The target is a bacterial HTH gntR-type domain-containing protein, or possibly one domain of it: MKIDMNSEKPIFIQIAEGVEDGILTGIFPEEEQIPSITEFSVNYKINPATALKGINLLVDENIIFKKRGVGMFVTKGAVKKLKQKRQNQFYDNYISKLIDEAKRLGITGDEIIAMVERGFSK

The starting design, a 94-residue minibinder, is the first parent sequence: GEEYFDSEVFFNMLLEAAKDAEEMIKDPRFKPLIKELAELAEKAKKRGVKISKSDAKKIAKLIVELFDDDYSEEEKLEALKKVIEVLKKVIKEN

Folding the sequences together gives this model.
């Protein structure tokens, strides 16, 4: 997990996305315990309130759950849920920006399609 | 020996947490304690106090409790008192 203190993206969002990335990549397996909020705070030098705010986003979405006094655990099915969430966001996060830049540079839709086809062939 | 880390960064994080607590916690019993936390964190920062990773983890855990809705207001108040006690001890030992 890398936290960019100079990014325009709020730190608590970066924390949430970093944990999501860990779940999606298998670093944090489903049903297993993840590092505590305290460990995130100290290891990444993050305000504990900010770390908690980021973690609570995932608790609210039922991507992780808490066992008070024990720790936090990845919810069963979290990987599938996160994949769907990231797919639903894909256009706004990547495609829309790609189209805006293509228009600024005079790159046609057909040229973009060709680039994408080449990319999937690698 | 205990590992050292950037204690000034830690005290800055405590100052931010105190500001967040002042905005989020409305129970008047917390106000004087939050003010004391901020004053101690600022004092520690000005004096160049060094805090061990172990003591920093202890304080961070208690700060998490302060903001976690799973804890009662009484538990949060006790956590804040303990933060102040640990911080006073750290300052005295420096």
């Amino acid at each position: 997990m890398k936290i960019d203190m100079n990014s325009e993206k709020p730190i608590f969002i970066q924390i949430a996305e970093g944990v999501e990335d860990g779940i999606l990549t298998g670093i944090f397996p489903e049903e297993e315990q993840i590092p505590s909020i305290t460990e995130f705070s100290v290891n990444y030098k993050i305000n504990p309130a900010t770390a908690l705010k980021g973690i609570n986003l995932l608790v609210d979405e039922n991507i992780i759950f808490k066992k008070r006094g024990v720790g936090m655990f990845v919810t069963k099915g979290a990987v599938k849920k996160l994949k769907q969430k990231r797919q639903n966001q894909f256009y706004d996060n990547y495609i829309s920006k790609l189209i805006d830049e293509a228009k600024r540079l005079g790159i046609t839709g057909d040229e973009i399609i060709a680039m994408v086809e080449r990319g999937f062939s690698k | 020996g205990e590992e050292y880390f950037d204690s000034e960064v830690f005290f800055n994080m405590l100052l931010e947490a105190a500001k967040d607590a002042e905005e989020m916690i409305k129970d008047p019993r917390f106000k004087p304690l939050i003010k004391e936390l901020a004053e101690l964190a600022e004092k520690a920062k000005k004096r160049g106090v060094k805090i061990s990773k172990s003591d920093a983890k202890k304080i961070a855990k208690l700060i998490v409790e302060l903001f976690d809705d799973d804890y009662s207001e009484e538990e949060k108040l006790e956590a804040l008192k303990k933060v102040i006690e640990v911080l006073k001890k750290v300052i005295k030992e420096n």

The site combines the target's helical residues I37, T38, S41, V42, P48, A49 and L52 with a loop spanning K45, I46 and N47. The binder's first and third helices lie against this surface, while its acidic D68, D70 and E75 pair with target K66 and R68. All structures and binding effects here come from computation, not experiment.

## Candidate 1

Binder M13, in the first helix, rests on target K45, I46 and N47, and loop residue D68 forms a salt bridge with target K66. Would M13->F/D68->E bind less well than the parent sequence?

Prediction: Yes, far less well. No reliable bound arrangement emerges. A rigid ring may fit poorly where methionine can bend, but the longer acid could also be responsible.

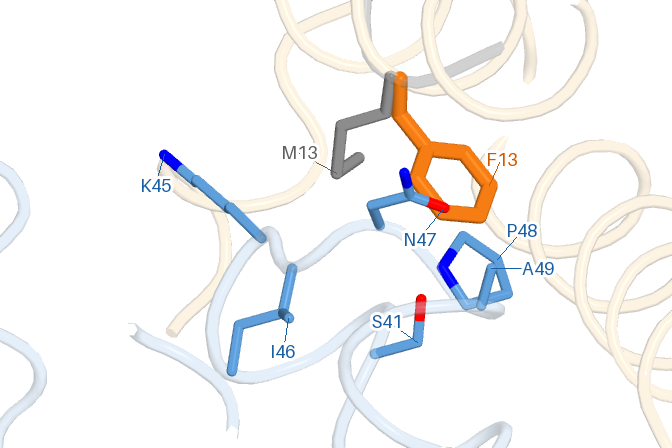
M13->F laid onto the parent's pose, with the old side chain gray, the new one orange, and target S41 and K45 through A49 blue. These views use one predicted model apiece and draw its polar contacts as dashes; the text counts only contacts that most of the models share.

## Candidate 2

Binder K61, in the third helix, grazes target T38. How does K61->I change binding?

Prediction: It erodes binding. Isoleucine packs against T38, but binder V64 loses contact with target P48. The bulky, branched side chain may nudge the helix out of place.

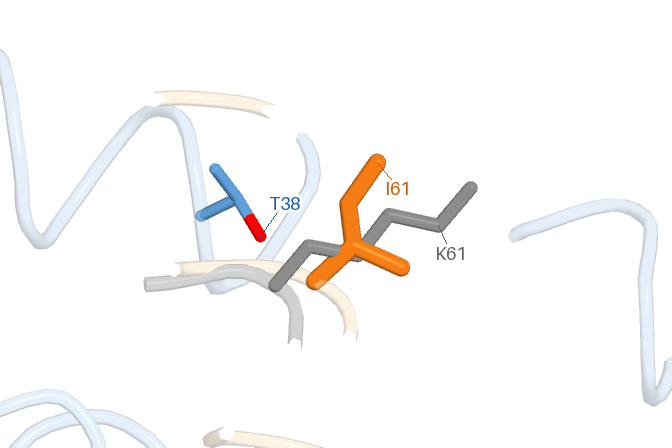
K61->I beside target T38.

## Candidate 3

Binder K61 and loop residue Y71 only brush target T38 and R68, respectively. True or false: K61->V/Y71->G binds less tightly than the parent sequence?

Prediction: True, far less tightly, with no dependable placement on the target. Valine branches near the backbone as isoleucine does, and glycine may loosen the acidic loop, so either could contribute.

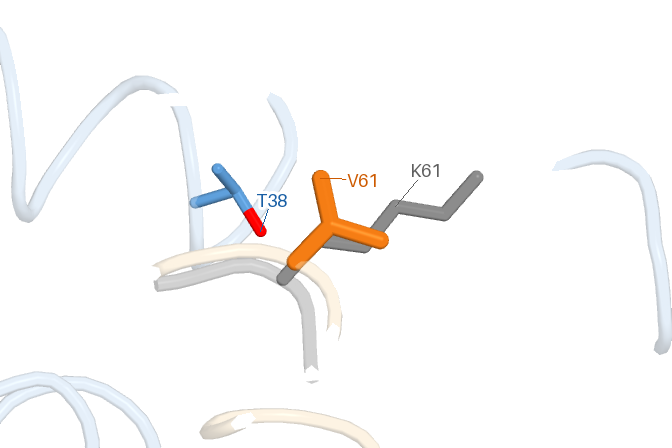
K61->V beside target T38.

## Candidate 4

Binder A60, in the third helix, scarcely reaches target T38, S41, V42 and P48. Can you tell whether A60->L damages the interface?

Prediction: It likely benefits binding, and this becomes the parent sequence. Leucine settles against P48, probably filling space that alanine leaves empty. Binder K61 meets target T38, M13 trades target I46 and N47 for S41, and D20 loses its hydrogen bond to target N47.

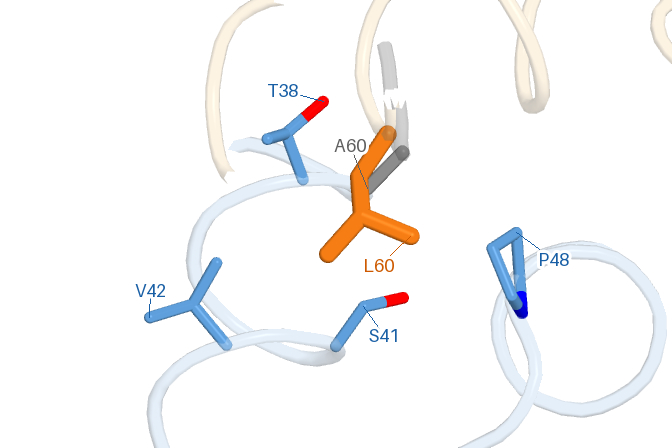
A60->L among target T38, S41, V42 and P48.

## Candidate 5

In the binder's third helix, L60 sits on target P48 and F67 on target A49. Would L60->M/F67->W bind less well than the parent sequence?

Prediction: Yes, much less well. The complex no longer has a clear geometry. Tryptophan may crowd A49, or methionine may pack less snugly than leucine.

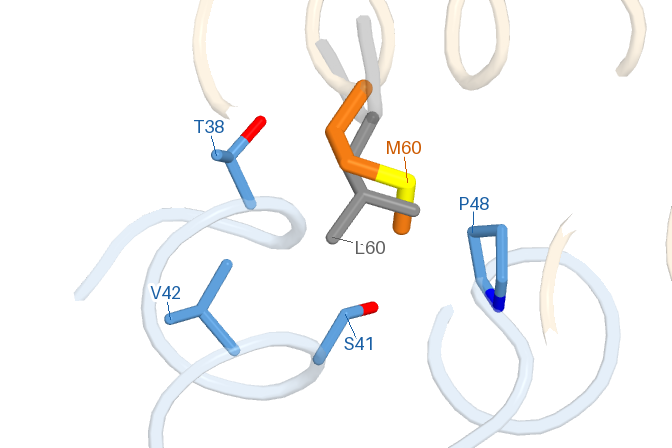
L60->M among target T38, S41, V42 and P48.

## Candidate 6

Binder loop residue F5 leans on target V42, and L60 on target P48. What does F5->E/L60->K do to binding?

Prediction: It weakens binding severely, leaving no credible bound structure. Both mutations put charges against nonpolar surface, where shedding water is probably costly.

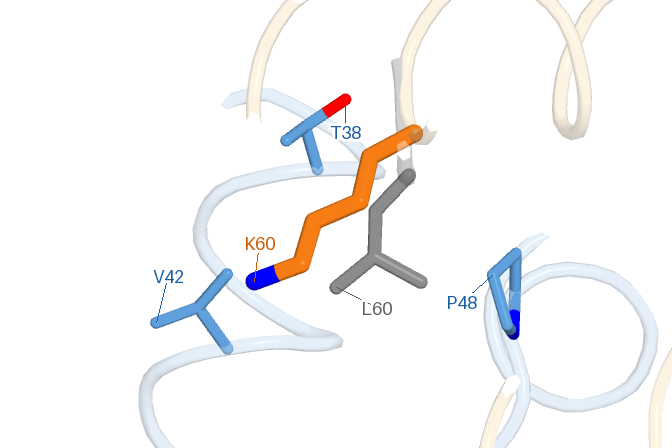
L60->K near target T38, V42 and P48.

## Candidate 7

Binder loop residue D6 skims target K45, while V64, in the third helix, contacts target I37 and P48. True or false: D6->G/V64->H binds less tightly than the parent sequence?

Prediction: False; binding is roughly equal, and the parent stays. G6 has no lasting contact, and H64 keeps only I37. Repacking may compensate: binder F5 reaches target K45, L60 reaches target S41, and M13 moves from S41 to target I46.

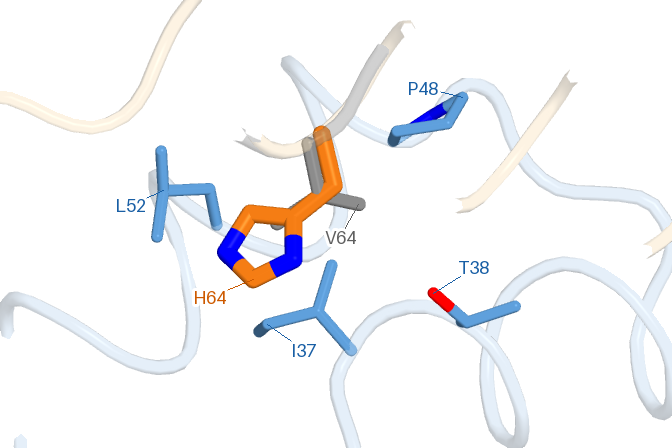
V64->H among target I37, T38, P48 and L52.

## Candidate 8

Binder F5 touches target V42, while E78, in the fourth helix, has no steady partner on the target. Does F5->Y/E78->K damage the interface?

Prediction: No, binding likely benefits, and both mutations are carried forward. Tyrosine keeps the packing and adds a hydrogen bond to the V42 backbone, and binder D6 gains a salt bridge with target K45. K78 stays off the interface, so tyrosine is the likelier cause, though it is not tested alone.

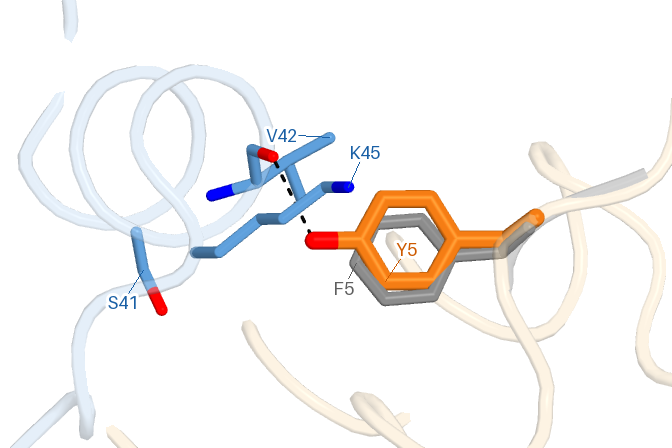
F5->Y near target S41, V42 and K45.

## Candidate 9

Binder Y5 packs and hydrogen-bonds with target V42, and M13 lies against target S41 and K45. Would Y5->L/M13->Y bind less well than the parent sequence?

Prediction: Yes, far less well, and its position becomes uncertain. Leucine cannot make tyrosine's hydrogen bond, and a ring at 13 may be too bulky, as suspected for phenylalanine.

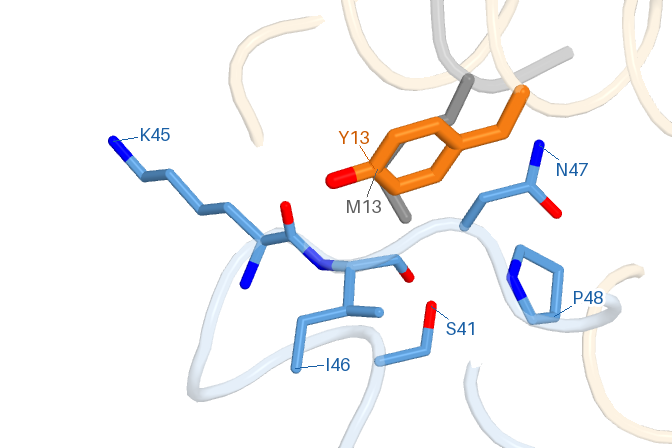
M13->Y beside target S41 and K45 through P48.

## Candidate 10

Binder D6 pairs with target K45, and D20, in the first helix, touches target A49. How does D6->S/D20->L affect binding?

Prediction: It sharply erodes binding, and no convincing complex forms. Serine gives up the charge pair, but an earlier parent tolerates a candidate with glycine there, so leucine at 20 may share the blame.

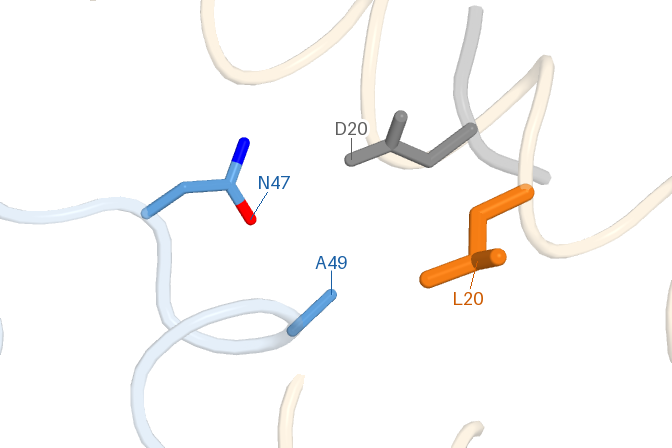
D20->L near target N47 and A49.

## Candidate 11

Binder V9, in the first helix, rests on target K45, and E75, in the fourth, forms a salt bridge with target R68. True or false: V9->E/E75->D binds less tightly than the parent sequence?

Prediction: True, far less tightly. E9 keeps the packing and pairs with K45, but binder D6 and M13 lose that lysine, with M13 shifting to target N47 and P48. Binder E16 loses a hydrogen bond to N47, and the shorter D75 lets go of R68. The new salt bridge seems to displace existing contacts.

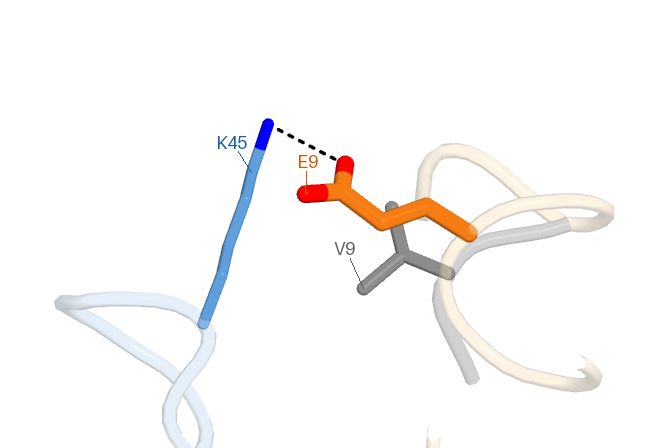
V9->E beside target K45.

## Candidate 12

Binder K61 lightly touches target T38, and E75 pairs with target R68. Can you tell whether K61->A/E75->N harms the interface?

Prediction: Binding likely holds, and the parent stays. Alanine packs against T38, while R68 loses both its salt bridge and its backbone hydrogen bond with binder D70. Either these links are dispensable or the new packing offsets them.

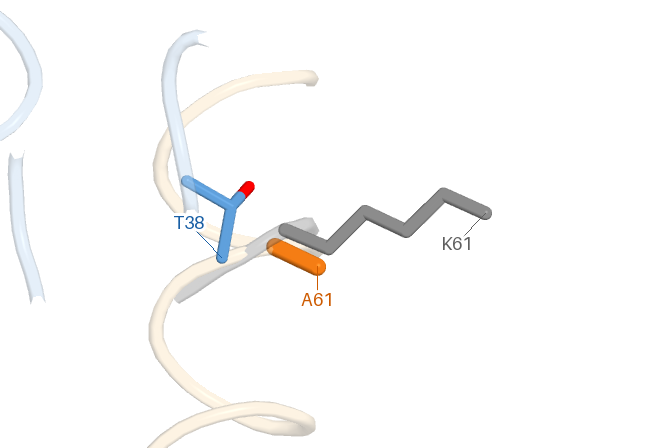
K61->A beside target T38.

## Candidate 13

Binder F67 covers target A49, while V86, in the fourth helix, makes no lasting target contact. Would F67->L/V86->E bind less well than the parent sequence?

Prediction: No, it would bind better, and it becomes the parent. L67 keeps A49, and E86 stays off the target. Binder M13 gains target P48 as L60 loses it, V64 gains target L52, and E16 swaps its hydrogen bond to target N47 for packing. The smaller leucine may let the helices settle differently, though an indirect effect of E86 is possible.

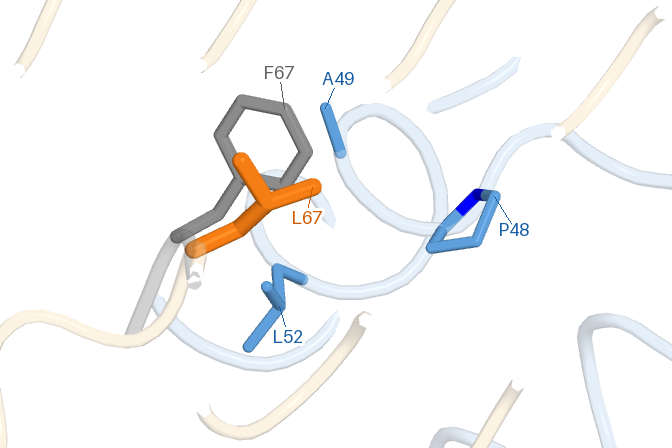
F67->L near target P48, A49 and L52.

## Candidate 14

Binder D6 pairs with target K45, and V64 nestles against target I37 and L52. What does D6->Y/V64->N do to binding?

Prediction: It weakens binding greatly, with no trustworthy bound arrangement. Plausible causes are the lost charge pair and a polar amide facing hydrophobic side chains.

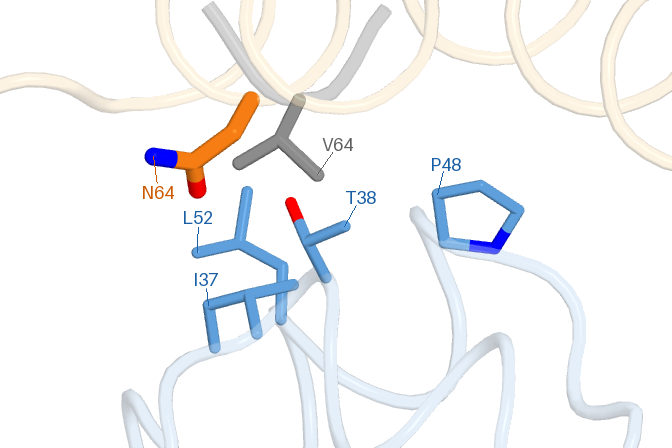
V64->N among target I37, T38, P48 and L52.

## Candidate 15

Binder K61 still just grazes target T38. True or false: K61->A alone binds less tightly than the parent sequence?

Prediction: False; binding is roughly equal, and the mutation is not kept. Alanine again packs against T38, and the result suggests that lysine's charge contributes little.

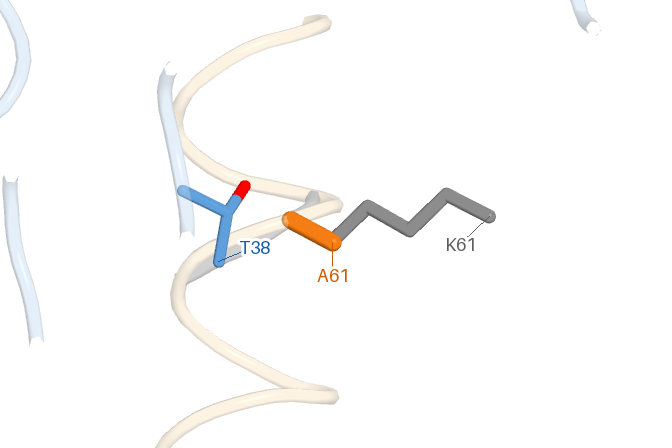
K61->A next to target T38.

## Candidate 16

Binder K61 makes only glancing contact with target T38. Does K61->R, which preserves the charge, damage the interface?

Prediction: No, binding likely holds, and the parent stays. Arginine also just brushes T38, probably leaving its charge in water.

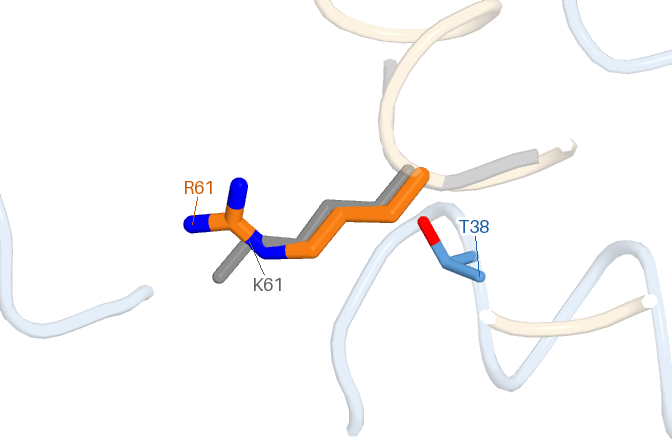
K61->R beside target T38.

## Candidate 17

In the binder's third helix, K53 skims target V42 and K57 packs against it. Would K53->F/K57->V bind less well than the parent sequence?

Prediction: No, about as well, and neither mutation is kept. F53 now lies on V42, while V57 hardly reaches target T38 and V42, so the gain and loss may cancel.

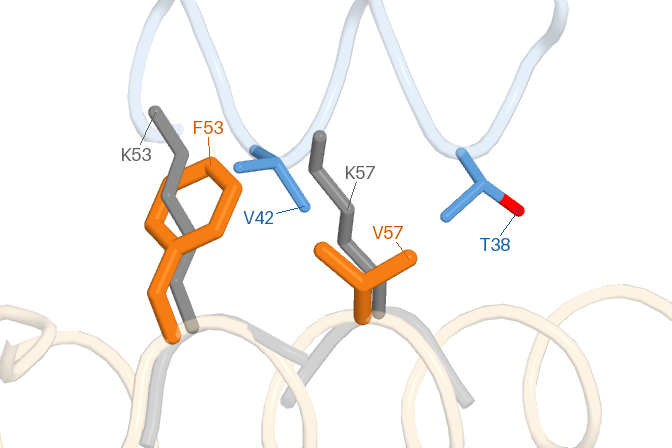
K53->F/K57->V near target T38 and V42.

## What the target wants

The best design carries F5->Y/A60->L/F67->L/E78->K/V86->E and is predicted to bind far better than the start, with a confidently modelled interface: GEEYYDSEVFFNMLLEAAKDAEEMIKDPRFKPLIKELAELAEKAKKRGVKISKSDAKKILKLIVELLDDDYSEEEKLKALKKVIEELKKVIKEN

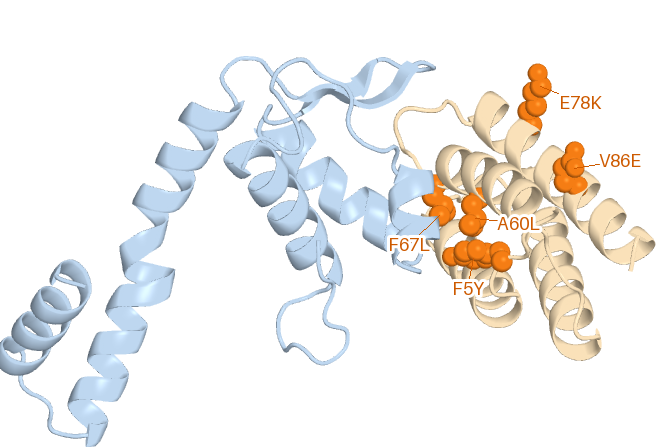
The final complex, with the target pale blue, the binder pale orange and side chains that differ from the start as orange spheres.

The predictions favor medium-sized aliphatic side chains on the binder's third helix: I63 against target P48, V64 against I37 and L52, and L67 against A49. Leucine at binder position 60 is the only improvement shown in isolation, although its packing on P48 does not persist.

Around this core, they favor binder Y5, which offers target V42 both a ring and a hydrogen bond, with K57 packing alongside. Target K45 is met by the binder's acidic D6, nonpolar V9 and flexible M13, while binder E16 and D20 touch target N47 and A49. The binder's acidic D68 and D70 pair with target K66, and D70, Y71 and E75 engage target R68, though the E75 salt bridge appears negotiable.

Binder position 61 accepts lysine, arginine or alanine, but isoleucine lowers predicted binding. The predictions also disfavor rings at 13, tryptophan at 67, charges at 5, 9 or 60, leucine at 20, asparagine at 64 and glycine at 71. Each of those comes paired with another mutation, so these warnings are tentative.